# Substitutions in a minibinder against Immunity protein 10

## The starting design

The starting design is a 79-residue minibinder that rests its fourth and fifth helices against Immunity protein 10 of a polymorphic toxin system from Actinomycetes.

Target sequence, possibly one domain of the protein: MVEFTARSFGFEEDEDDEVLEVGVAESADGGGVVLLIQRATYDPDEQDVNLGLDSYCLVSDGRTHYGGVVRAARVGEELQLDMSSEAADTLDLDARVRIRLDGPEEQVEVFFRGLRTVLDWGRSADRPEMVGF

Starting binder: MVSDEEYEEIRREVAEGRFERRIEDGSLGELSAEQLAEIFIENPEVFDEIILRLRRSGRLSQSRVYSIRREYRKLKRRR

Backbone model:
């Protein structure tokens, strides 16, 4: 199990790159353990499905895995992620990740709304169980 | 990271249907997302084939496919 406190976290839209992203980072400057989850801003078309682009993407330390969150839960200011073994291996993380969000309540609320927006998208087989947000 | 001269040569080769060598030697996968998107704007019929072959050979990550598709959409919007 991986546990850390995220001193940097948020939800951003990049209109030019057509990406929605939530992210956590252990250090306030964005260093340490970093986990990003991204999706496209638009619904997948047939080409996107054919190319495997109809799922969110997990990113950590330059490693990527499409899909792979099995369960995402909010407990207070803590994010609990359970990932498939394949996603954990690819990202060089444990399948169980627990992240305390160290920041203002309103920022935590924005993060979890963003997290649902990013995870509840694309092919249904990749959508996790989402609890408490 | 290829030179401008090598990029133009690859671009010409793809337009002529001669991209097999560039998949096998990996140079097509070394182009930027912007460069690949430009090639695919000009040659949309080979887009899926080239991407899937580079993926199958391990020359192209899925995140790069996303980046290429994103740049392609930007170029399509300019038309």
């Amino acid at each position: 199990m991986v546990e850390f406190t995220a001193r940097s976290f948020g939800f951003e839209e990049d209109e030019d790159d057509e990406v929605l992203e939530v992210g956590v980072a252990e250090s306030a400057d964005g260093g340490g353990v970093v986990l990003l989850i991204q999706r496209a801003t638009y619904d997948p078309d047939e080409q996107d499905v054919n190319l495997g682009l109809d799922s969110y993407c997990l990113v950590s330390d330059g490693r990527t895995h499409y899909g792979g969150v099995v369960r995402a839960a909010r407990v207070g200011e803590e994010l609990q992620l359970d990932m498939s073994s394949e996603a954990a291996d690819t990202l060089d993380l444990d399948a169980r990740v627990r992240i305390r969000l160290d920041g203002p309540e309103e920022q935590v609320e924005v993060f979890f709304r963003g997290l649902r927006t990013v995870l509840d998208w694309g092919r249904s087989a990749d959508r996790p169980e989402m609890v408490g947000f | 990271m290829v030179s401008d001269e090598e990029y133009e040569e690859i671009r010409r080769e793809v337009a002529e249907g001669r991209f097999e060598r560039r998949i096998e030697d990996g140079s097509l996968g070394e182009l930027s997302a912007e460069q690949l998107a430009e090639i695919f704007i000009e040659n949309p019929e080979v887009f899926d084939e080239i991407i899937l072959r580079l993926r199958r050979s391990g020359r192209l990550s899925q995140s790069r496919v996303y980046s290429i598709r994103r740049e392609y959409r930007k170029l399509k919007r300019r038309r």

All structures and binding outcomes here are computed predictions, not laboratory measurements.

Binder helix 4 lies against Gln47 and Leu51 on a target helix. Helix 5 covers target Leu53 and its surroundings, and extends basic side chains toward target Asp17, Glu18, Asp45 and Asp48.

Each round makes one substitution in the reference, meaning the best design so far, and is judged against it.

## Round 1: Asp48Gly

Binder Asp48, in helix 4, hydrogen-bonds to target Gln47. My read on Asp48Gly is a large loss in predicted affinity. The variant cannot be placed reliably on the target. Glycine removes the bonding side chain and may also loosen the helix.

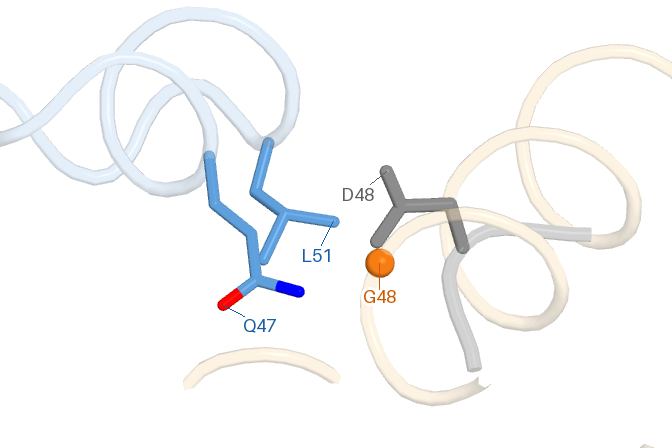
Asp48Gly beside target Gln47 and Leu51, with the old side chain gray, the new residue orange and target residues blue. Each close-up shows one of several predicted models, with close polar atoms joined by dashes; the discussion ignores those that don't recur across predictions.

## Round 2: Lys74Asn

Binder Lys74, in helix 5, forms a salt bridge with Asp17 in a target loop. Lys74Asn is predicted to disfavor complex formation. No dependable binding mode emerges, perhaps because asparagine cannot reproduce lysine's particular fit with that aspartate.

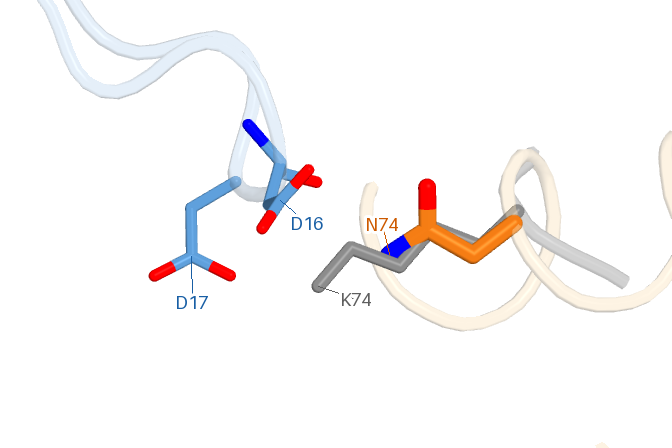
Lys74Asn laid onto the reference pose, with target Asp16 and Asp17.

## Round 3: Arg73Met

Binder Arg73, in helix 5, pairs with target Glu18 and leans on target Tyr42. With methionine there, the computed outcome for binding is a decline. The variant's placement is uncertain. Methionine is long but neutral, so the missing salt bridge is a plausible cause.

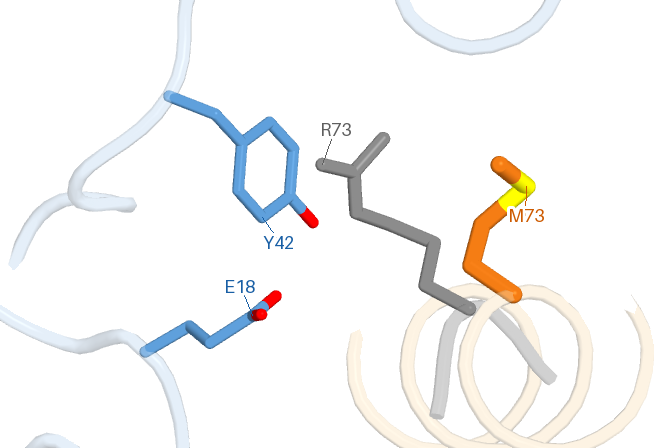
Arg73Met with target Glu18 and Tyr42.

## Round 4: Arg69Tyr

Binder Arg69, in helix 5, forms salt bridges with target Asp45 and Asp48, hydrogen-bonds to target Gln47, and lies against that glutamine and target Leu53. The Arg69Tyr variant's predicted affinity increases, and it becomes the reference.

Tyrosine gives up the salt bridges but rests against target Gln47, Asp48 and Leu53, hydrogen-bonding to the aspartate. Target Leu51 gains contact with binder Phe47 and loses it with binder Val65. Arginine may fit this partly nonpolar site imperfectly despite its complementary charge.

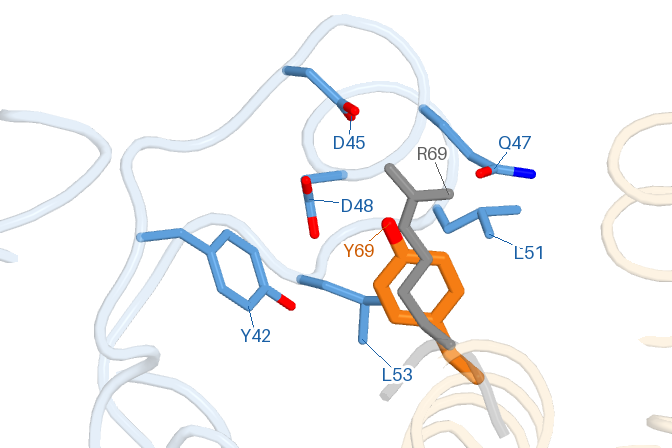
Arg69Tyr among target Tyr42, Asp45, Gln47, Asp48, Leu51 and Leu53.

## Round 5: Leu52Ala

Binder Leu52, in helix 4, sits against target Leu51. Leu52Ala greatly weakens modelled binding. No clear docking arrangement results, and alanine is probably too short to preserve the hydrophobic contact.

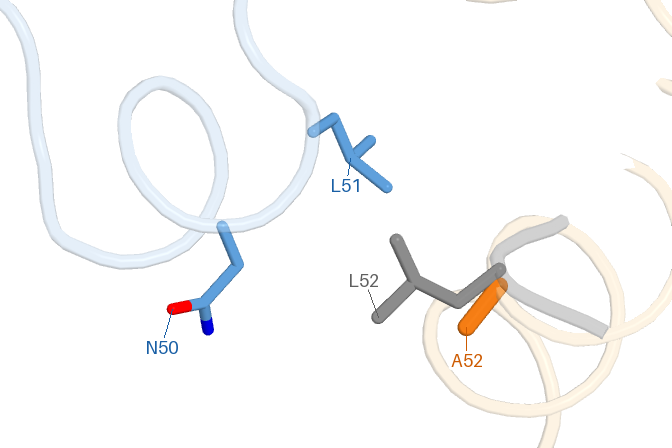
Leu52Ala superimposed on the reference pose, with target Asn50 and Leu51.

## Round 6: Lys74Arg

Binder Lys74 lies along target Asp17 and pairs with its charge. Lys74Arg is predicted to weaken binding to the target severely. The complex has no reliable geometry. Since arginine keeps the charge, lysine's shape or compact amino group may matter too.

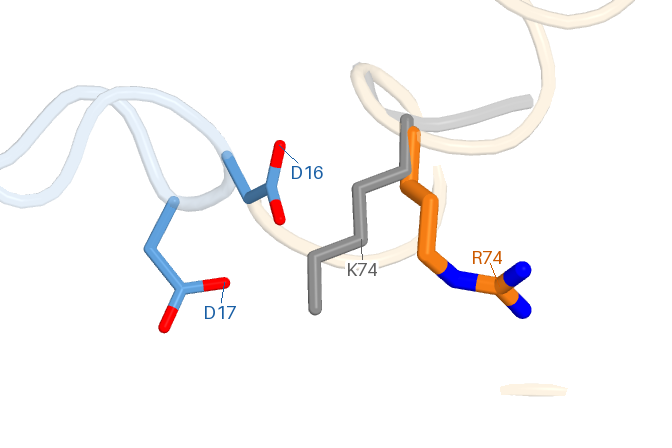
Lys74Arg laid onto the reference pose, with target Asp16 and Asp17.

## Round 7: Phe47Asn

Binder Phe47, in helix 4, touches target Gln47 and Leu51. I read Phe47Asn as a steep loss in computed affinity. The binder finds no convincing position, plausibly because a small polar amide cannot replace the ring's broad nonpolar surface.

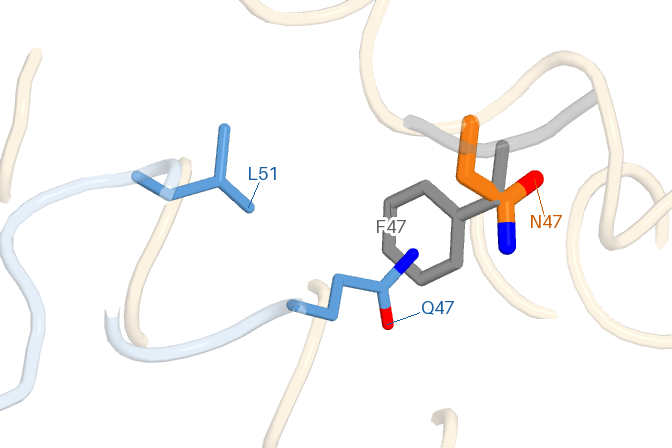
Phe47Asn with target Gln47 and Leu51.

## Round 8: Leu52Phe

Binder Leu52 meets target Leu51 in the reference. Leu52Phe is expected to disfavor complex formation strongly.

The binder shifts, and the phenylalanine has no lasting target contact. Binder Phe47 loses its packing and binder Asp48 its hydrogen bond. New helix 5 contacts, including a salt bridge from Arg73 to target Asp45, apparently do not compensate. Taken with alanine, this suggests that the position needs leucine's size and shape.

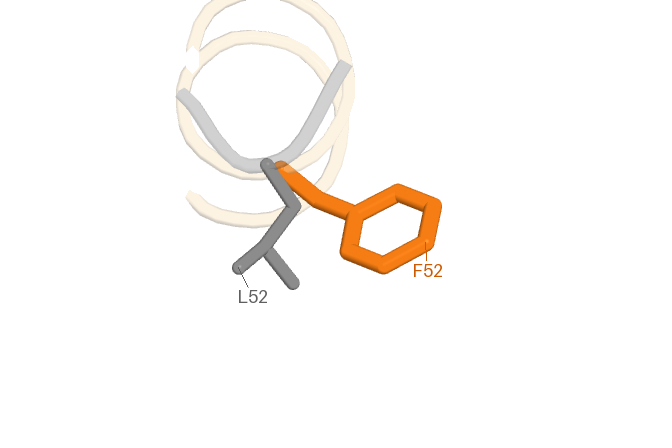
Leu52Phe with the old binder laid onto the new pose and no target residue near enough to draw.

## Round 9: Arg77Tyr

Binder Arg77, near the end of helix 5, lies against target Glu18, forms a salt bridge with it, and hydrogen-bonds to the backbone of target Asp16. Tyrosine takes its place, and the predicted outcome is a sharp decline in binding. The arrangement is unresolved, but a neutral ring probably cannot reproduce arginine's combination of charge and hydrogen bonding.

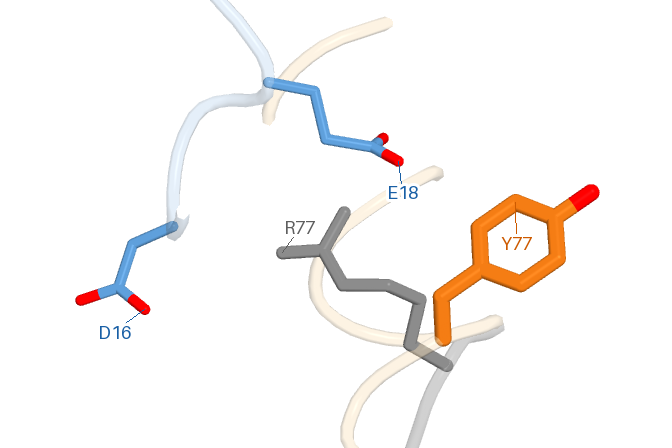
Arg77Tyr superimposed on the reference pose, with target Asp16 and Glu18.

## Round 10: Arg53Glu

Binder Arg53, in helix 4, makes no consistent contact with the target. The Arg53Glu variant's computed affinity falls greatly. No trustworthy pose emerges, and direct contacts do not explain the loss. Reversing the charge might disturb the binder's fold or repel the acidic target.

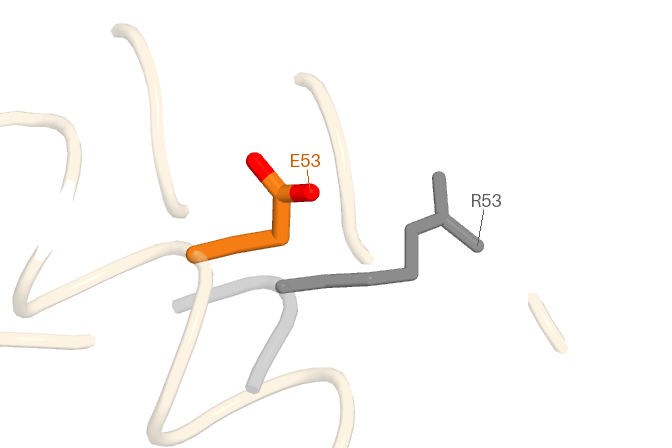
Arg53Glu, with no target residue close enough to show.

## Round 11: Arg70Trp

Binder Arg70, in helix 5, rests against target Asp17. Arg70Trp weakens predicted binding drastically. The variant's placement is unclear, and a bulky, neutral indole may suit this acidic loop poorly.

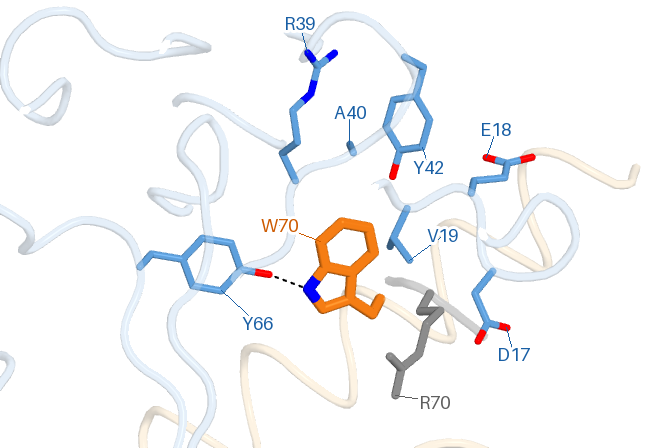
Arg70Trp with nearby target residues, including Asp17, Glu18, Val19 and Tyr42.

## Round 12: Ser63Asn

Binder Ser63, in helix 5, touches Thr64 on a target strand. Ser63Asn leaves modelled binding to the target essentially unchanged. Asparagine keeps the contact, suggesting room for either small polar residue. The reference retains serine.

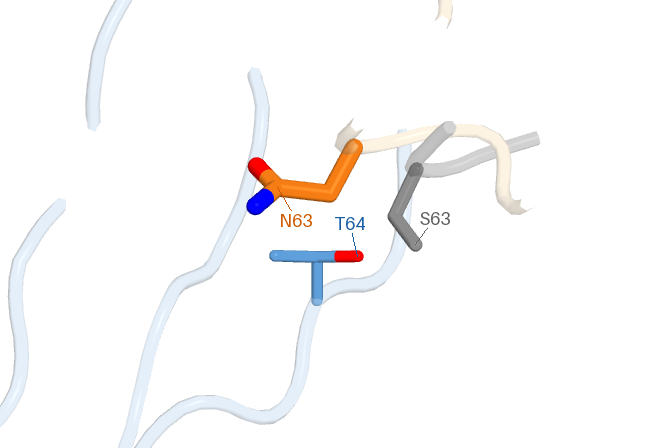
Ser63Asn beside target Thr64.

## Round 13: Asp48Leu

Binder Asp48 hydrogen-bonds to target Gln47 and, in this reference, also touches target Leu51. My read on Asp48Leu is a large drop in predicted affinity.

Leucine lies against target Asn50 and Leu51 but cannot make the hydrogen bond. Target Leu51 also gains binder Tyr69 as a partner while losing binder Leu52. The new packing seems a poor exchange for what is lost.

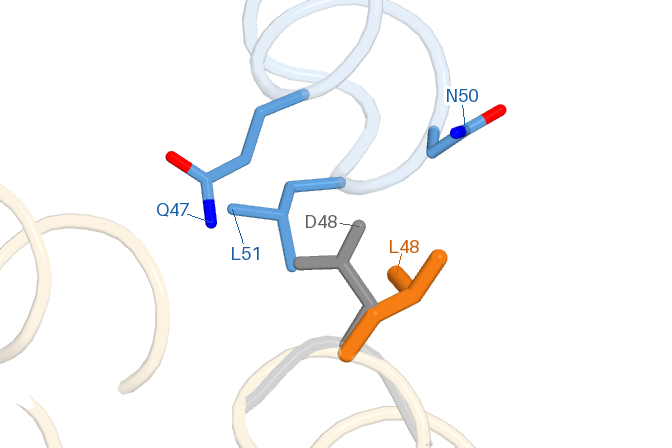
Asp48Leu with target Gln47, Asn50 and Leu51.

## Round 14: Asp48Met

Methionine now replaces the same binder aspartate, the partner of target Gln47 and Leu51. Asp48Met is predicted to disfavor complex formation heavily.

Methionine also contacts target Asn50 and Leu51. Binder Phe47 and Leu52 lose touch with that leucine, while binder Val65 and Tyr69 reach it, and the tyrosine hydrogen-bonds to target Gln47. Glycine, leucine and methionine all remove the carboxylate, so its own bond to that glutamine probably matters.

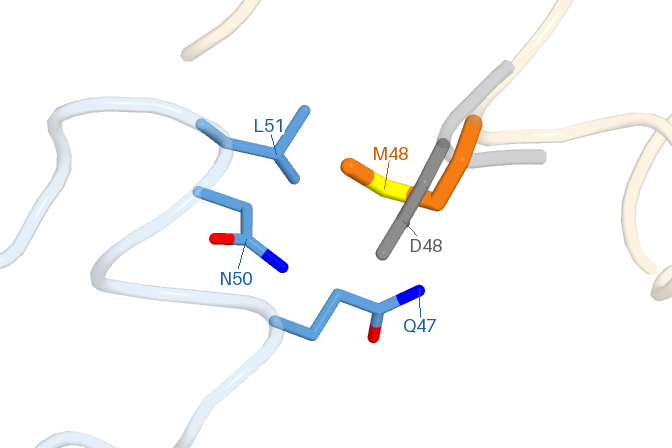
Asp48Met with target Gln47, Asn50 and Leu51.

## Round 15: Ile51Phe

Binder Ile51, in helix 4, nestles against target Leu51. On changing it to phenylalanine, the computed outcome is a major decline in binding. There is no well-defined complex to inspect, though the larger ring may crowd the meeting helices.

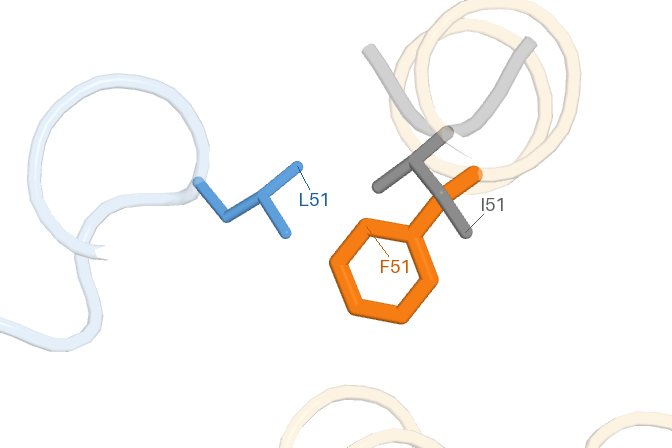
Ile51Phe beside target Leu51.

## Round 16: Tyr69Lys

Binder Tyr69 contacts target Gln47, Asp48 and Leu53, with a hydrogen bond to the aspartate. The Tyr69Lys variant's predicted affinity rises, making it the new reference.

Lysine restores the salt bridges to target Asp45 and Asp48 and the hydrogen bond to target Gln47, while still lying against that glutamine and target Leu53. Nearby, binder Tyr66 trades target Leu53 for target Val19 and the Asp17 backbone, and binder Val65 regains target Leu51 as binder Phe47 loses it.

The original arginine has the same partners as lysine, so these contacts alone do not explain the order of preference. Lysine may supply the charge without the awkward fit of a broad guanidinium group.

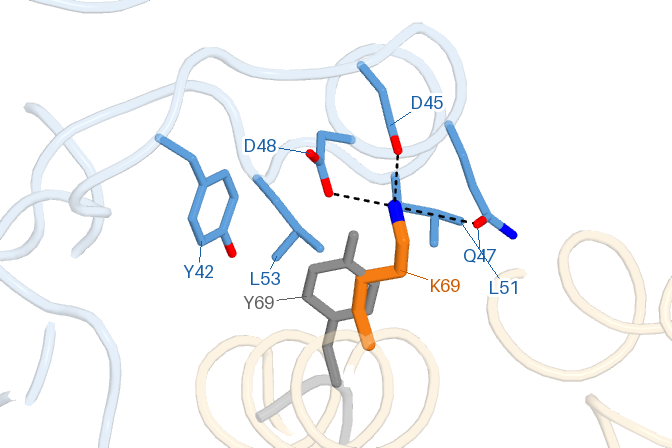
Tyr69Lys among target Tyr42, Asp45, Gln47, Asp48, Leu51 and Leu53.

## Round 17: Tyr66Met

Binder Tyr66, in helix 5, touches target Val19 and hydrogen-bonds to the backbone of target Asp17 and Glu18. Tyr66Met improves predicted binding and is carried forward.

Methionine instead settles against target Thr64 and Tyr66, both in strands. Binder Arg70 gains a hydrogen bond to target Gln38, and binder Lys74 now lies against target Asp16 and Asp17. The flexible nonpolar chain may fit the strand surface better while letting its neighbors settle.

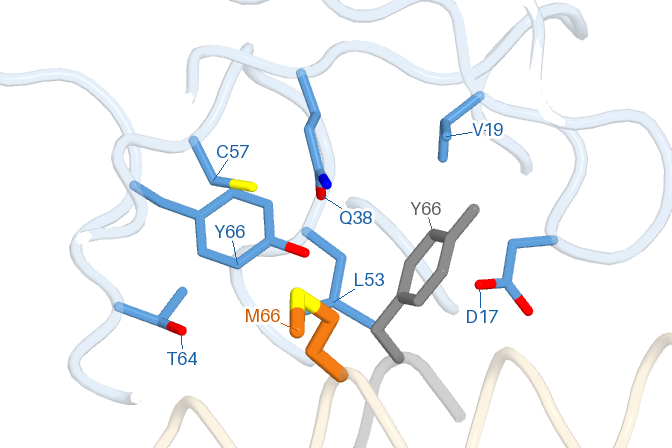
Tyr66Met with surrounding target residues, including Asp17, Val19, Gln38, Thr64 and Tyr66.

## Round 18: Arg77Lys

Binder Arg77 still packs and pairs with target Glu18 and bonds to the backbone of target Asp16. Arg77Lys is predicted to weaken binding to the target greatly. Lysine keeps only the salt bridge, suggesting that arginine's reach and backbone hydrogen bond matter beyond its charge.

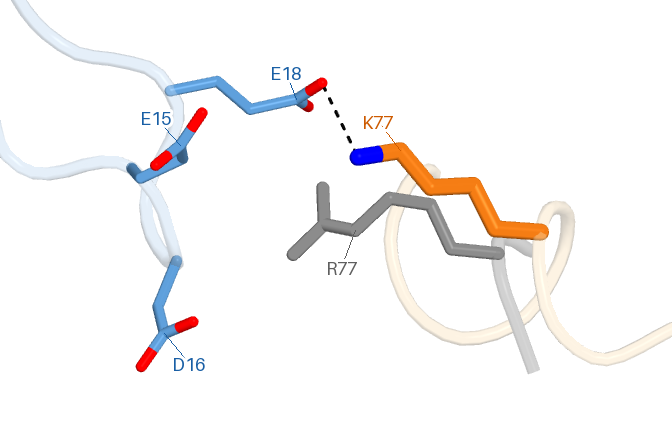
Arg77Lys with target Glu15, Asp16 and Glu18.

## The final design: Tyr66Met and Arg69Lys

The best design comes from round 17 and carries Tyr66Met and Arg69Lys, the latter reached by way of tyrosine. Its predicted binding is far better than that of the starting design, and its interface is modelled with confidence.

Final binder: MVSDEEYEEIRREVAEGRFERRIEDGSLGELSAEQLAEIFIENPEVFDEIILRLRRSGRLSQSRVMSIKREYRKLKRRR

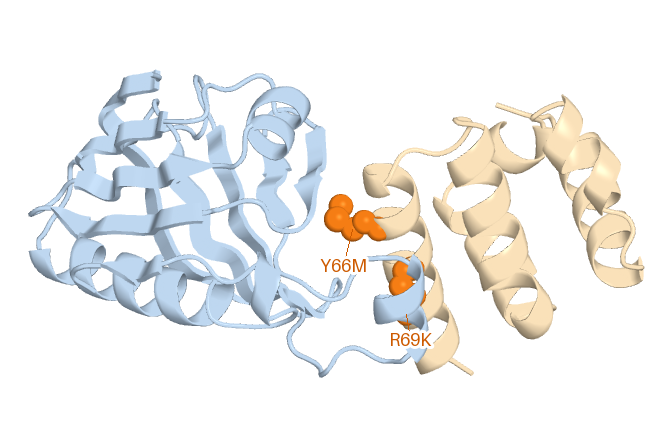
The final complex, with the target pale blue, the binder pale orange and the side chains changed by Tyr66Met and Arg69Lys as orange spheres.

## What this target wants from a binder

Around target Gln47, Leu51 and Leu53, the predictions favor closely fitted hydrophobic side chains: binder Phe47, Ile51, Leu52 and the untested Val65. Binder Asp48 adds a hydrogen bond to the glutamine, and binder Gln62, also untested, bonds to the target backbone. Against the target strands, binder position 66 favors methionine over tyrosine, while position 63 accepts serine or asparagine.

Facing the target's acidic residues, the predictions favor specific basic side chains on the binder: lysine at 69 and 74, and arginine at 70, 73 and 77. They argue against treating lysine and arginine as interchangeable, neutralizing positions 70, 73, 74 or 77, resizing the helix 4 hydrophobic residues, removing the carboxylate at 48, or reversing the charge at 53.